# Designing a minibinder for an Hsp20/alpha crystallin family protein

The starting design is a 64-residue minibinder with two helices joined by a loop. It lies along a helical, largely hydrophobic stretch of its target, an Hsp20/alpha crystallin family protein from Actinomycetota. All structures and binding effects here are computed, and none is measured.

Target: MAERRWDPWREFIRIQDELSRMFQRVFGPGKEMAVPWTPLVDVYEKDDRYIVSVELPDIRPEDIDVSVIDNTLRIKGERKHVYEAKPENYVRSERFYGPFERTIELPMSVKTEEVEATYKDGLLQINLPKVEVKKGKEIKVKAA

Starting design: SSERARRAFRAEVQALRRILVASYRQLKEIYDTVPLSEGGRRDFREMMATLLRRIRVAEEKLAQ

Predicted complex (target, then binder):
């Protein structure tokens, strides 16, 4: 028994590859299921924010939808085939196409109005400031 | 907090379950309606069985 911790998104990434390979084995390269694929993600925690990096090469920024509610980050969109891609003309097709989605639950709530997303060189980077934790106030004692 | 972590885990498992179910339904529809080769039908049956098993695991995680 090597597996001690169960990670749902790691499980899906594994199955997603198996699904895609089986589907293309049966129908040929360039064929894809309508079910959304999930991109690879890093979540990095700083003292005051999260930085989320999502690998989404060859996708137009207008085809990416990022939304945040409380501590739930949701990324949706679509990778489209280039031009008039004909399935029968693919010699090999290893990239996922079509709709994608990923949901990330962050450890702490974020300031949703201050979230910023940039897309450059195939990387979507999302900057999510944490909700400010109420800090104790130092009270100076005054002599009466 | 422990409660926030548990809620986050459950939300992720629910998302996984929904994708697995959608995948299963698409394969089932194709399997029932598209003429597949003997090898193709076997491959589909094996993947559908795998998906059902993974759905059951996800449901067990949600049931606590």
């Amino acid at each position: 028994m090597a597996e001690r911790r169960w990670d749902p998104w790691r499980e899906f990434i594994r199955i997603q590859d198996e699904l895609s390979r089986m589907f293309q084995r049966v129908f040929g390269p360039g064929k894809e299921m309508a079910v959304p694929w999930t991109p690879l993600v890093d979540v990095y925690e700083k003292d005051d924010r999260y930085i989320v990096s999502v690998e989404l090469p060859d996708i137009r920024p207008e085809d990416i939808d990022v939304s945040v509610i409380d501590n739930t980050l949701r990324i949706k969109g679509e990778r489209k085939h280039v031009y008039e891609a004909k399935p029968e003309n693919y010699v090999r097709s290893e990239r996922f196409y079509g709709p994608f989605e990923r949901t990330i639950e962050l450890p702490m709530s974020v300031k949703t109005e201050e979230v910023e997303a940039t897309y450059k060189d195939g990387l979507l980077q999302i900057n999510l400031p944490k909700v400010e934790v109420k800090k104790g106030k130092e009270i100076k004692v005054k002599a009466a | 907090s422990s409660e926030r972590a548990r809620r986050a885990f459950r939300a992720e498992v629910q998302a996984l379950r929904r994708i697995l179910v959608a995948s299963y339904r698409q394969l089932k529809e194709i399997y029932d309606t598209v003429p597949l080769s003997e090898g193709g039908r076997r491959d589909f049956r094996e993947m559908m069985a795998t998906l059902l098993r993974r759905i059951r695991v996800a449901e067990e995680k949600l049931a606590q």

The binder's first helix runs from target Trp6 and Pro8, past Phe12, to the loop at Met33 and Ala34. Its second helix returns along target Met22, Leu19 and Ile15. Each candidate is compared with the parent sequence, the best design so far. Residues belong to the binder unless identified as the target's.

## R4V, L16T, A22F, R54Y

Problem: How do these four substitutions across both helices fare?

Solution: The candidate is predicted to bind far worse. Thr16 loses leucine's contacts with target Trp6 and Phe12, and Tyr54 gives up arginine's salt bridge to target Glu11. Phe22 gains packing on target Val35 and Pro36, apparently too little to compensate.

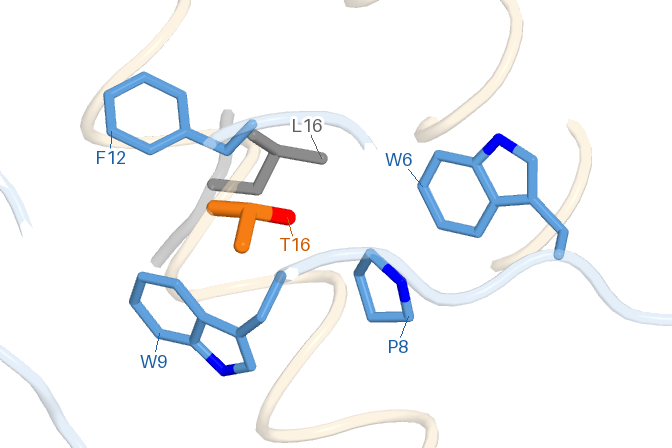
L16T beside target Trp6, Pro8, Trp9 and Phe12, with the old side chain gray, the new orange and the target blue. The close-ups each come from a single predicted structure, whose polar contacts are dashed; a bond that most other predictions lack is treated as absent in the text.

## A8P, V13F, V57L

Problem: What follows from a proline and two larger hydrophobic residues?

Solution: Predicted binding is about the same, and the parent sequence stays. Phe13 and Leu57 meet the same partners as the valines, both touching target Trp6. Phe9 and Leu16 lose that tryptophan, perhaps offsetting new hydrogen bonds to target Trp9 and Glu105.

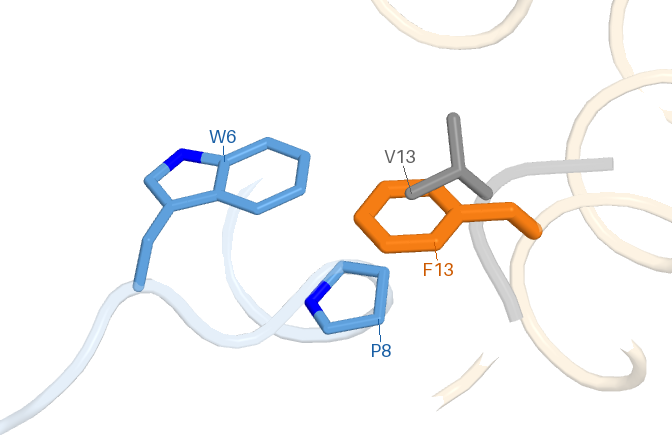
V13F with target Trp6 and Pro8.

## G40R, L51R, R54H

Problem: What happens when the second helix gains two arginines and a histidine?

Solution: It is predicted to bind far worse, with no reliable pose. Leu51 packs on target Leu19 in the parent sequence, so a charge there may be poorly accommodated.

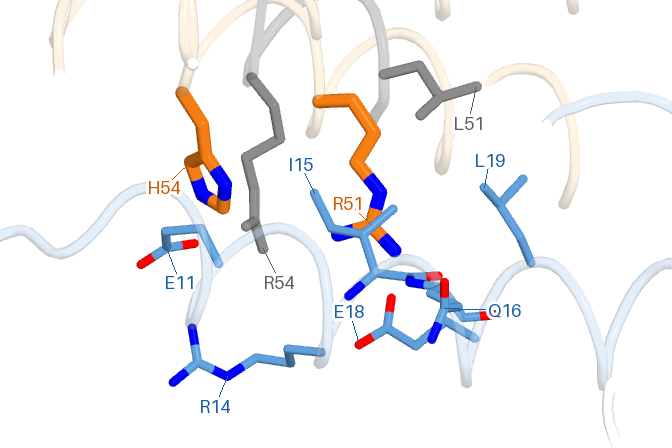
R54H and L51R overlaid on the parent pose, near target Glu11, Arg14, Ile15 and Leu19.

## R4T, L16F, G40R, R54I

Problem: How does this set, with an aromatic ring at position 16, compare?

Solution: The candidate is predicted to bind far worse and cannot be placed confidently. Leu16 fits among target Trp6, Pro8 and Phe12, where a rigid ring may not, though any of the four substitutions could contribute.

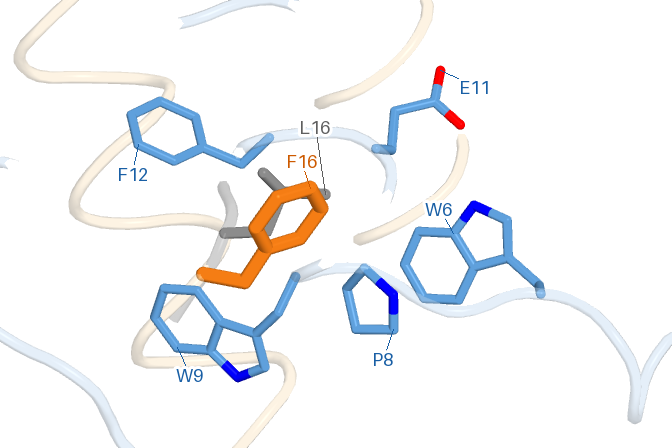
L16F with target Trp6, Pro8, Trp9 and Phe12.

## S23A, Q26A, M47Y, T50S

Problem: What comes of three smaller side chains and a tyrosine?

Solution: This candidate is predicted to bind worse. Ala26 loses glutamine's hydrogen bond to the backbone of target Ala34. Tyr47 keeps methionine's packing and adds hydrogen bonds to target Glu18 and the Ile15 backbone, so extra bonds alone do not ensure improvement.

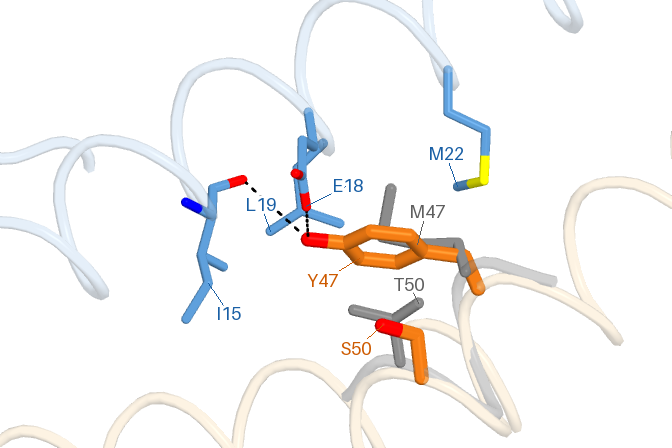
M47Y and T50S with target Ile15, Glu18, Leu19 and Met22.

## F9S, E12D, F44H, R54Y

Problem: What if both phenylalanines become polar, alongside two other substitutions?

Solution: Far worse binding is predicted, and the pose is uncertain. Phe9 ordinarily covers target Trp6 and Pro8, while Phe44 meets target Met22, Phe23, Val26 and Phe27. Polar replacements probably suit these oily patches poorly.

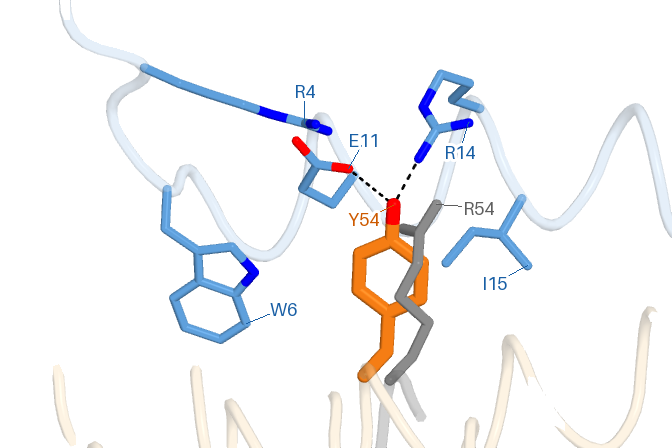
R54Y with target Glu11, Arg14 and Ile15.

## A8R, F9Y, S23E, F44I

Problem: How do two new charges fare with both phenylalanines replaced?

Solution: The design is predicted to bind worse. Arg8 reaches target Pro107 and Tyr9 keeps its partners, but Ile44 loses target Phe23 and Phe27. Glu23 sets a charge against hydrophobic target Leu19 and Val35, a possible cost.

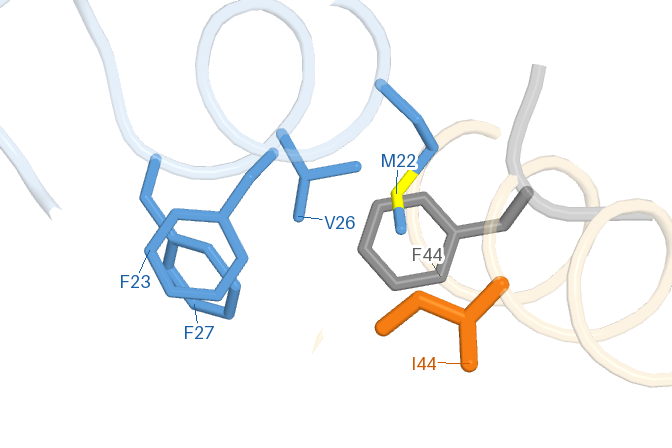
F44I with target Met22, Phe23, Val26 and Phe27.

## E12T, L20Q, A22S, Q26E

Problem: What do four polar replacements along the first helix do?

Solution: The result is predicted to bind far worse, without a trustworthy pose. Gln20 replaces a leucine that packs on target Ile15, plausibly weakening a hydrophobic contact, but no substitution is isolated.

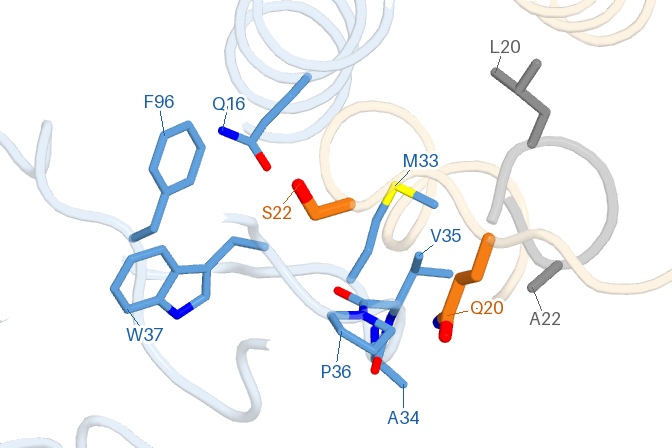
L20Q and A22S overlaid on the parent pose, near target Gln16, Val35 and Pro36.

## R4S, L27Y, L36D, G40V

Problem: What is the effect of these substitutions, mostly around the binder's turn?

Solution: They give a candidate predicted to bind far worse, with no dependable placement. Leu27 normally touches target Met22 and Met33, and Leu36 touches target Phe27. A bulky tyrosine and a charged aspartate may disrupt that packing.

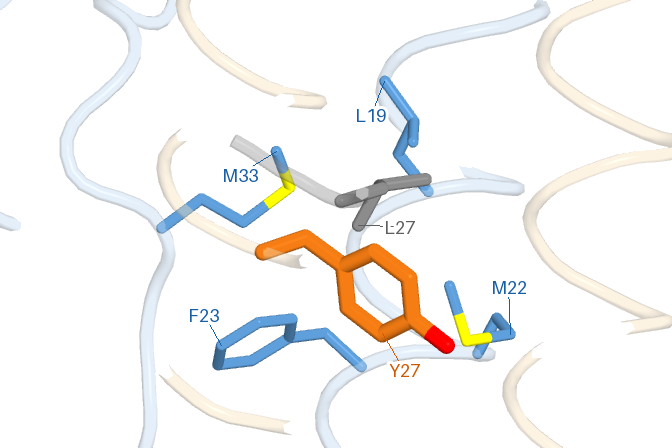
L27Y overlaid on the parent pose, with target Leu19, Met22, Phe23 and Met33.

## S23A, Q26A, F44I

Problem: How do the two alanines fare with isoleucine at position 44?

Solution: Binding is predicted to be essentially unchanged, so the parent sequence remains. Ala26 makes no lasting contact, and Ile44 touches only target Met22 and Val26. These losses seem tolerable, pointing toward M47Y or T50S in the earlier candidate with both alanines.

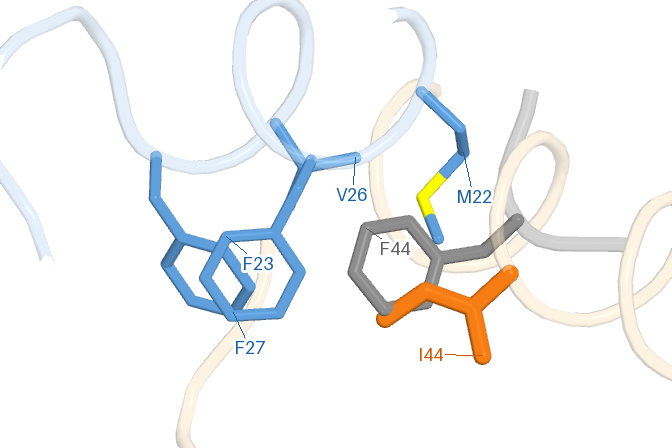
F44I beside target Met22, Phe23, Val26 and Phe27.

## A8W, I19Y, Q26E, R54N

Problem: What do two aromatics, a glutamate and an asparagine do together?

Solution: The candidate is predicted to bind better and becomes the parent sequence. Tyr19 keeps isoleucine's contact with target Phe12 and also reaches target Gln16 and Val35. Glu26 hydrogen-bonds to the backbone of target Val35 as well as Ala34, a natural role for a carboxylate.

Asn54 still packs on target Ile15, shedding both the salt bridge to target Glu11 and the like-charge encounter with target Arg14. Trp8 only grazes target Glu105. The contacts suggest that positions 19 and 26 matter, though Q26E also appeared in a candidate predicted to bind far worse.

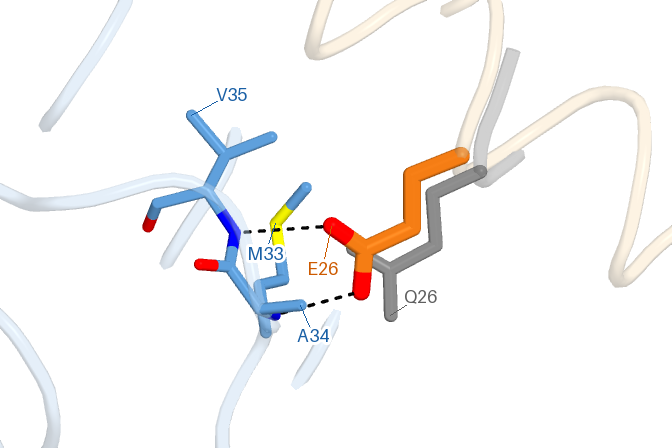
Q26E with target Met33, Ala34 and Val35.

## S23Q, L36I, L51W, K61D

Problem: How does the new parent sequence respond to this set?

Solution: It is predicted to bind far worse, and no convincing pose emerges. Leu51 now only brushes target Ile15, but tryptophan might crowd the site or disturb the binder's own helices.

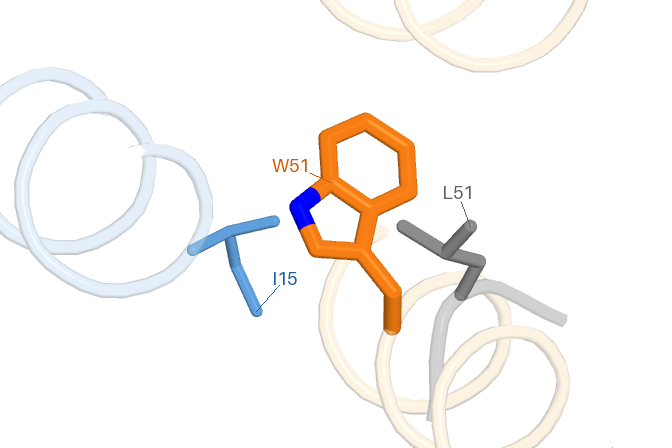
L51W overlaid on the parent pose, beside target Ile15.

## E12Q, L20H, A22R, E26P

Problem: What follows from these four substitutions in the first helix?

Solution: The prediction is far worse binding, with an unresolved pose. Proline cannot make Glu26's side-chain hydrogen bonds and may kink the helix, while His20 brings polarity to the contact with target Ile15.

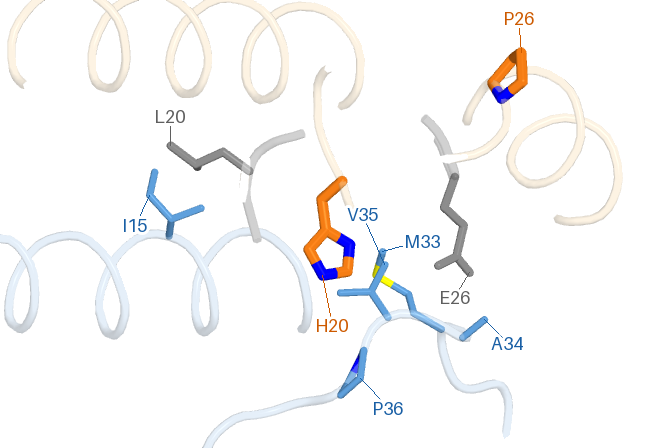
E26P and L20H overlaid on the parent pose, near target Ile15, Ala34 and Val35.

## W8K, L16K, Y19L, D43W

Problem: What do two lysines, a leucine and a tryptophan bring?

Solution: This design is predicted to bind far worse and lacks a credible pose. Lys16 would put a charge near target Trp6 and Phe12, and Trp43 cannot keep aspartate's salt bridge to target Arg25.

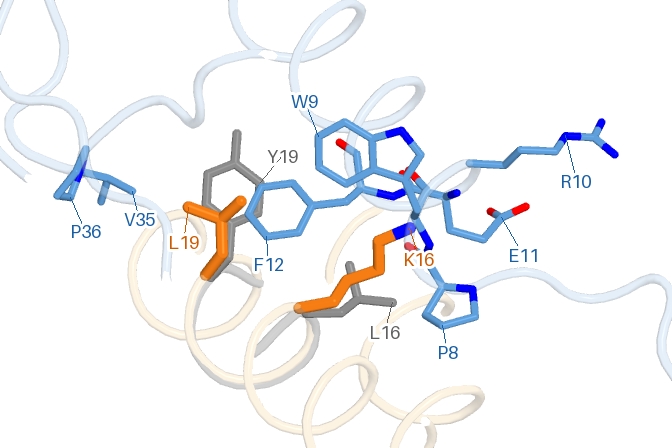
L16K and Y19L overlaid on the parent pose, near target Pro8, Trp9, Phe12 and Val35.

## E12K, V13I, D43E

Problem: How does a charge reversal fare with two conservative substitutions?

Solution: The combination is predicted to bind far worse. Yet Lys12 still touches target Pro8, Ile13 keeps valine's partners, and Glu43 retains the salt bridge to target Arg25. The contacts do not explain the drop.

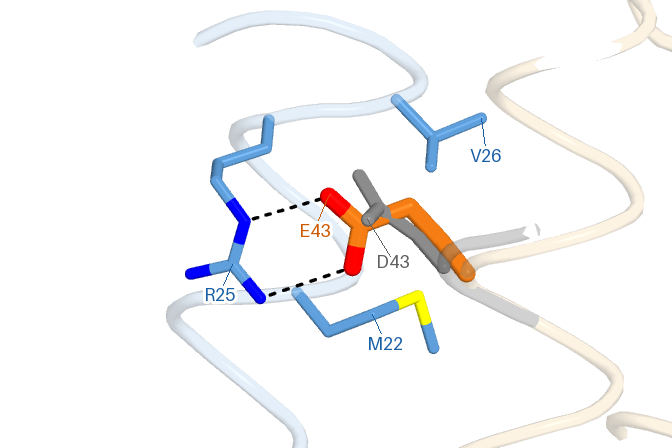
D43E with target Met22, Arg25 and Val26.

## W8A, Y19V, E26A, F44I

Problem: What happens when four side chains shrink?

Solution: The candidate is predicted to bind far worse, its placement uncertain. Valine lacks Tyr19's reach and alanine lacks Glu26's carboxylate, so both links to target Val35 probably suffer.

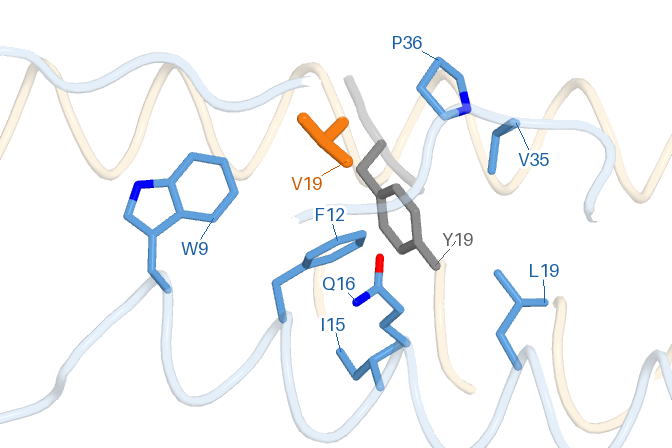
Y19V with target Phe12, Gln16 and Val35.

## L16V, E26R, M47W

Problem: How do valine, arginine and tryptophan serve at these positions?

Solution: Far worse binding is again predicted. Val16 loses target Trp6 and Glu11 while picking up target Trp9. Arg26 touches target Val35 but loses both backbone hydrogen bonds, as might be expected when a donor replaces an acceptor. Trp47 gains no partners.

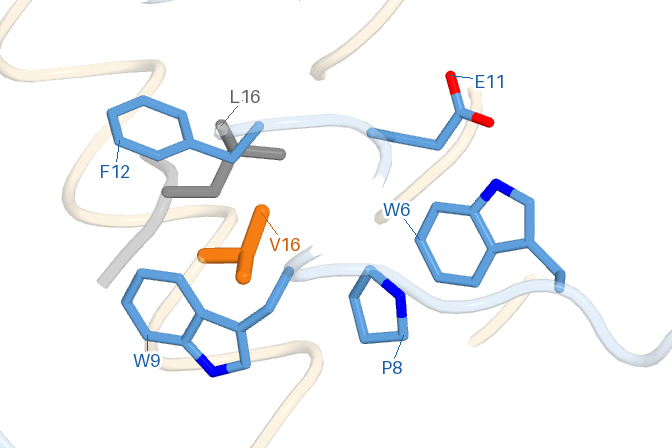
L16V with target Trp6, Pro8, Trp9, Glu11 and Phe12.

## W8A, Y19T, E26L

Problem: What if positions 8, 19 and 26 change while Phe44 stays?

Solution: This too is predicted to bind far worse, with no reliable pose. Thr19 is short and Leu26's side chain cannot hydrogen-bond, again suggesting that the hold on the target's loop matters.

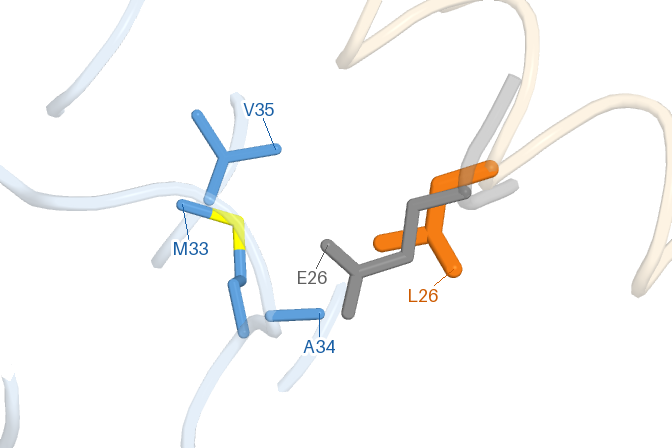
E26L with target Met33, Ala34 and Val35.

## W8R, F44I, K61E

Problem: What comes of an arginine, an isoleucine and a charge reversal?

Solution: The design is predicted to bind better, and all three substitutions are kept. Arg8 packs along target Glu105, Leu106 and Pro107, where tryptophan hardly made contact, possibly helped by its flexibility and positive charge. Glu61 still touches target Trp6, while Ile44 retains only target Met22. Since A8R and F44I also occurred together in a candidate predicted to bind worse, context appears to matter.

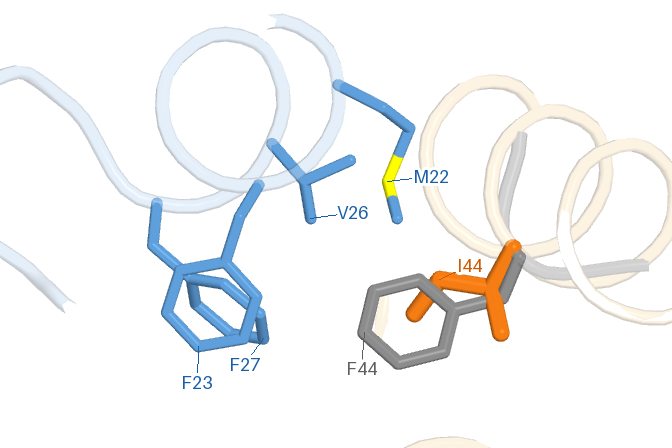
F44I with target Met22, Phe23, Val26 and Phe27.

## The resulting design

This last candidate is the best overall, with a confidently modelled interface, and is predicted to bind far better than the start. It carries A8R, I19Y, Q26E, F44I, R54N and K61E.

Final design: SSERARRRFRAEVQALRRYLVASYRELKEIYDTVPLSEGGRRDIREMMATLLRNIRVAEEELAQ

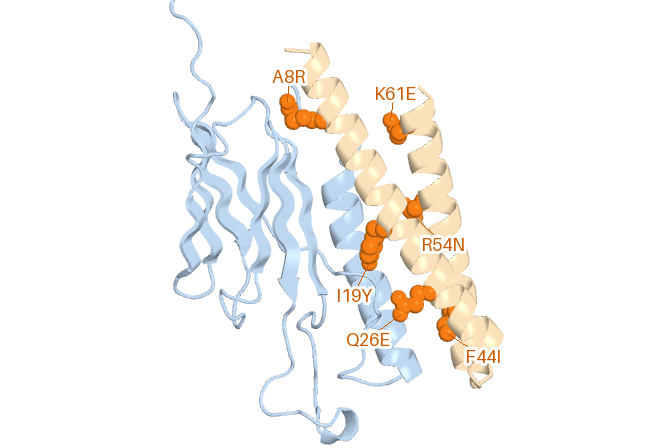
The final complex, with the target pale blue, the binder pale orange and the substituted side chains as orange spheres.

## What the target wants

The predictions favor a continuous hydrophobic face: Phe9, Val13 and Leu16 around target Trp6 and Pro8, Leu20 on target Ile15, Leu27 and Met47 on target Leu19 and Met22, and Ile30 and Leu36 on target Phe27. Position 44 accepts phenylalanine or isoleucine.

Around that face, they favor a long aromatic at 19, a hydrogen-bond acceptor at 26 for the backbone of target Ala34 and Val35, and aspartate at 43 opposite target Arg25. Arg8, a small polar Asn54 and Glu61 accompany the best predicted binding.

They disfavor replacing Leu16, shortening Tyr19, removing Glu26's carboxylate, putting large hydrophobic residues at 54 and adding polarity to the hydrophobic face. Because substitutions always came in groups, each preference remains an inference.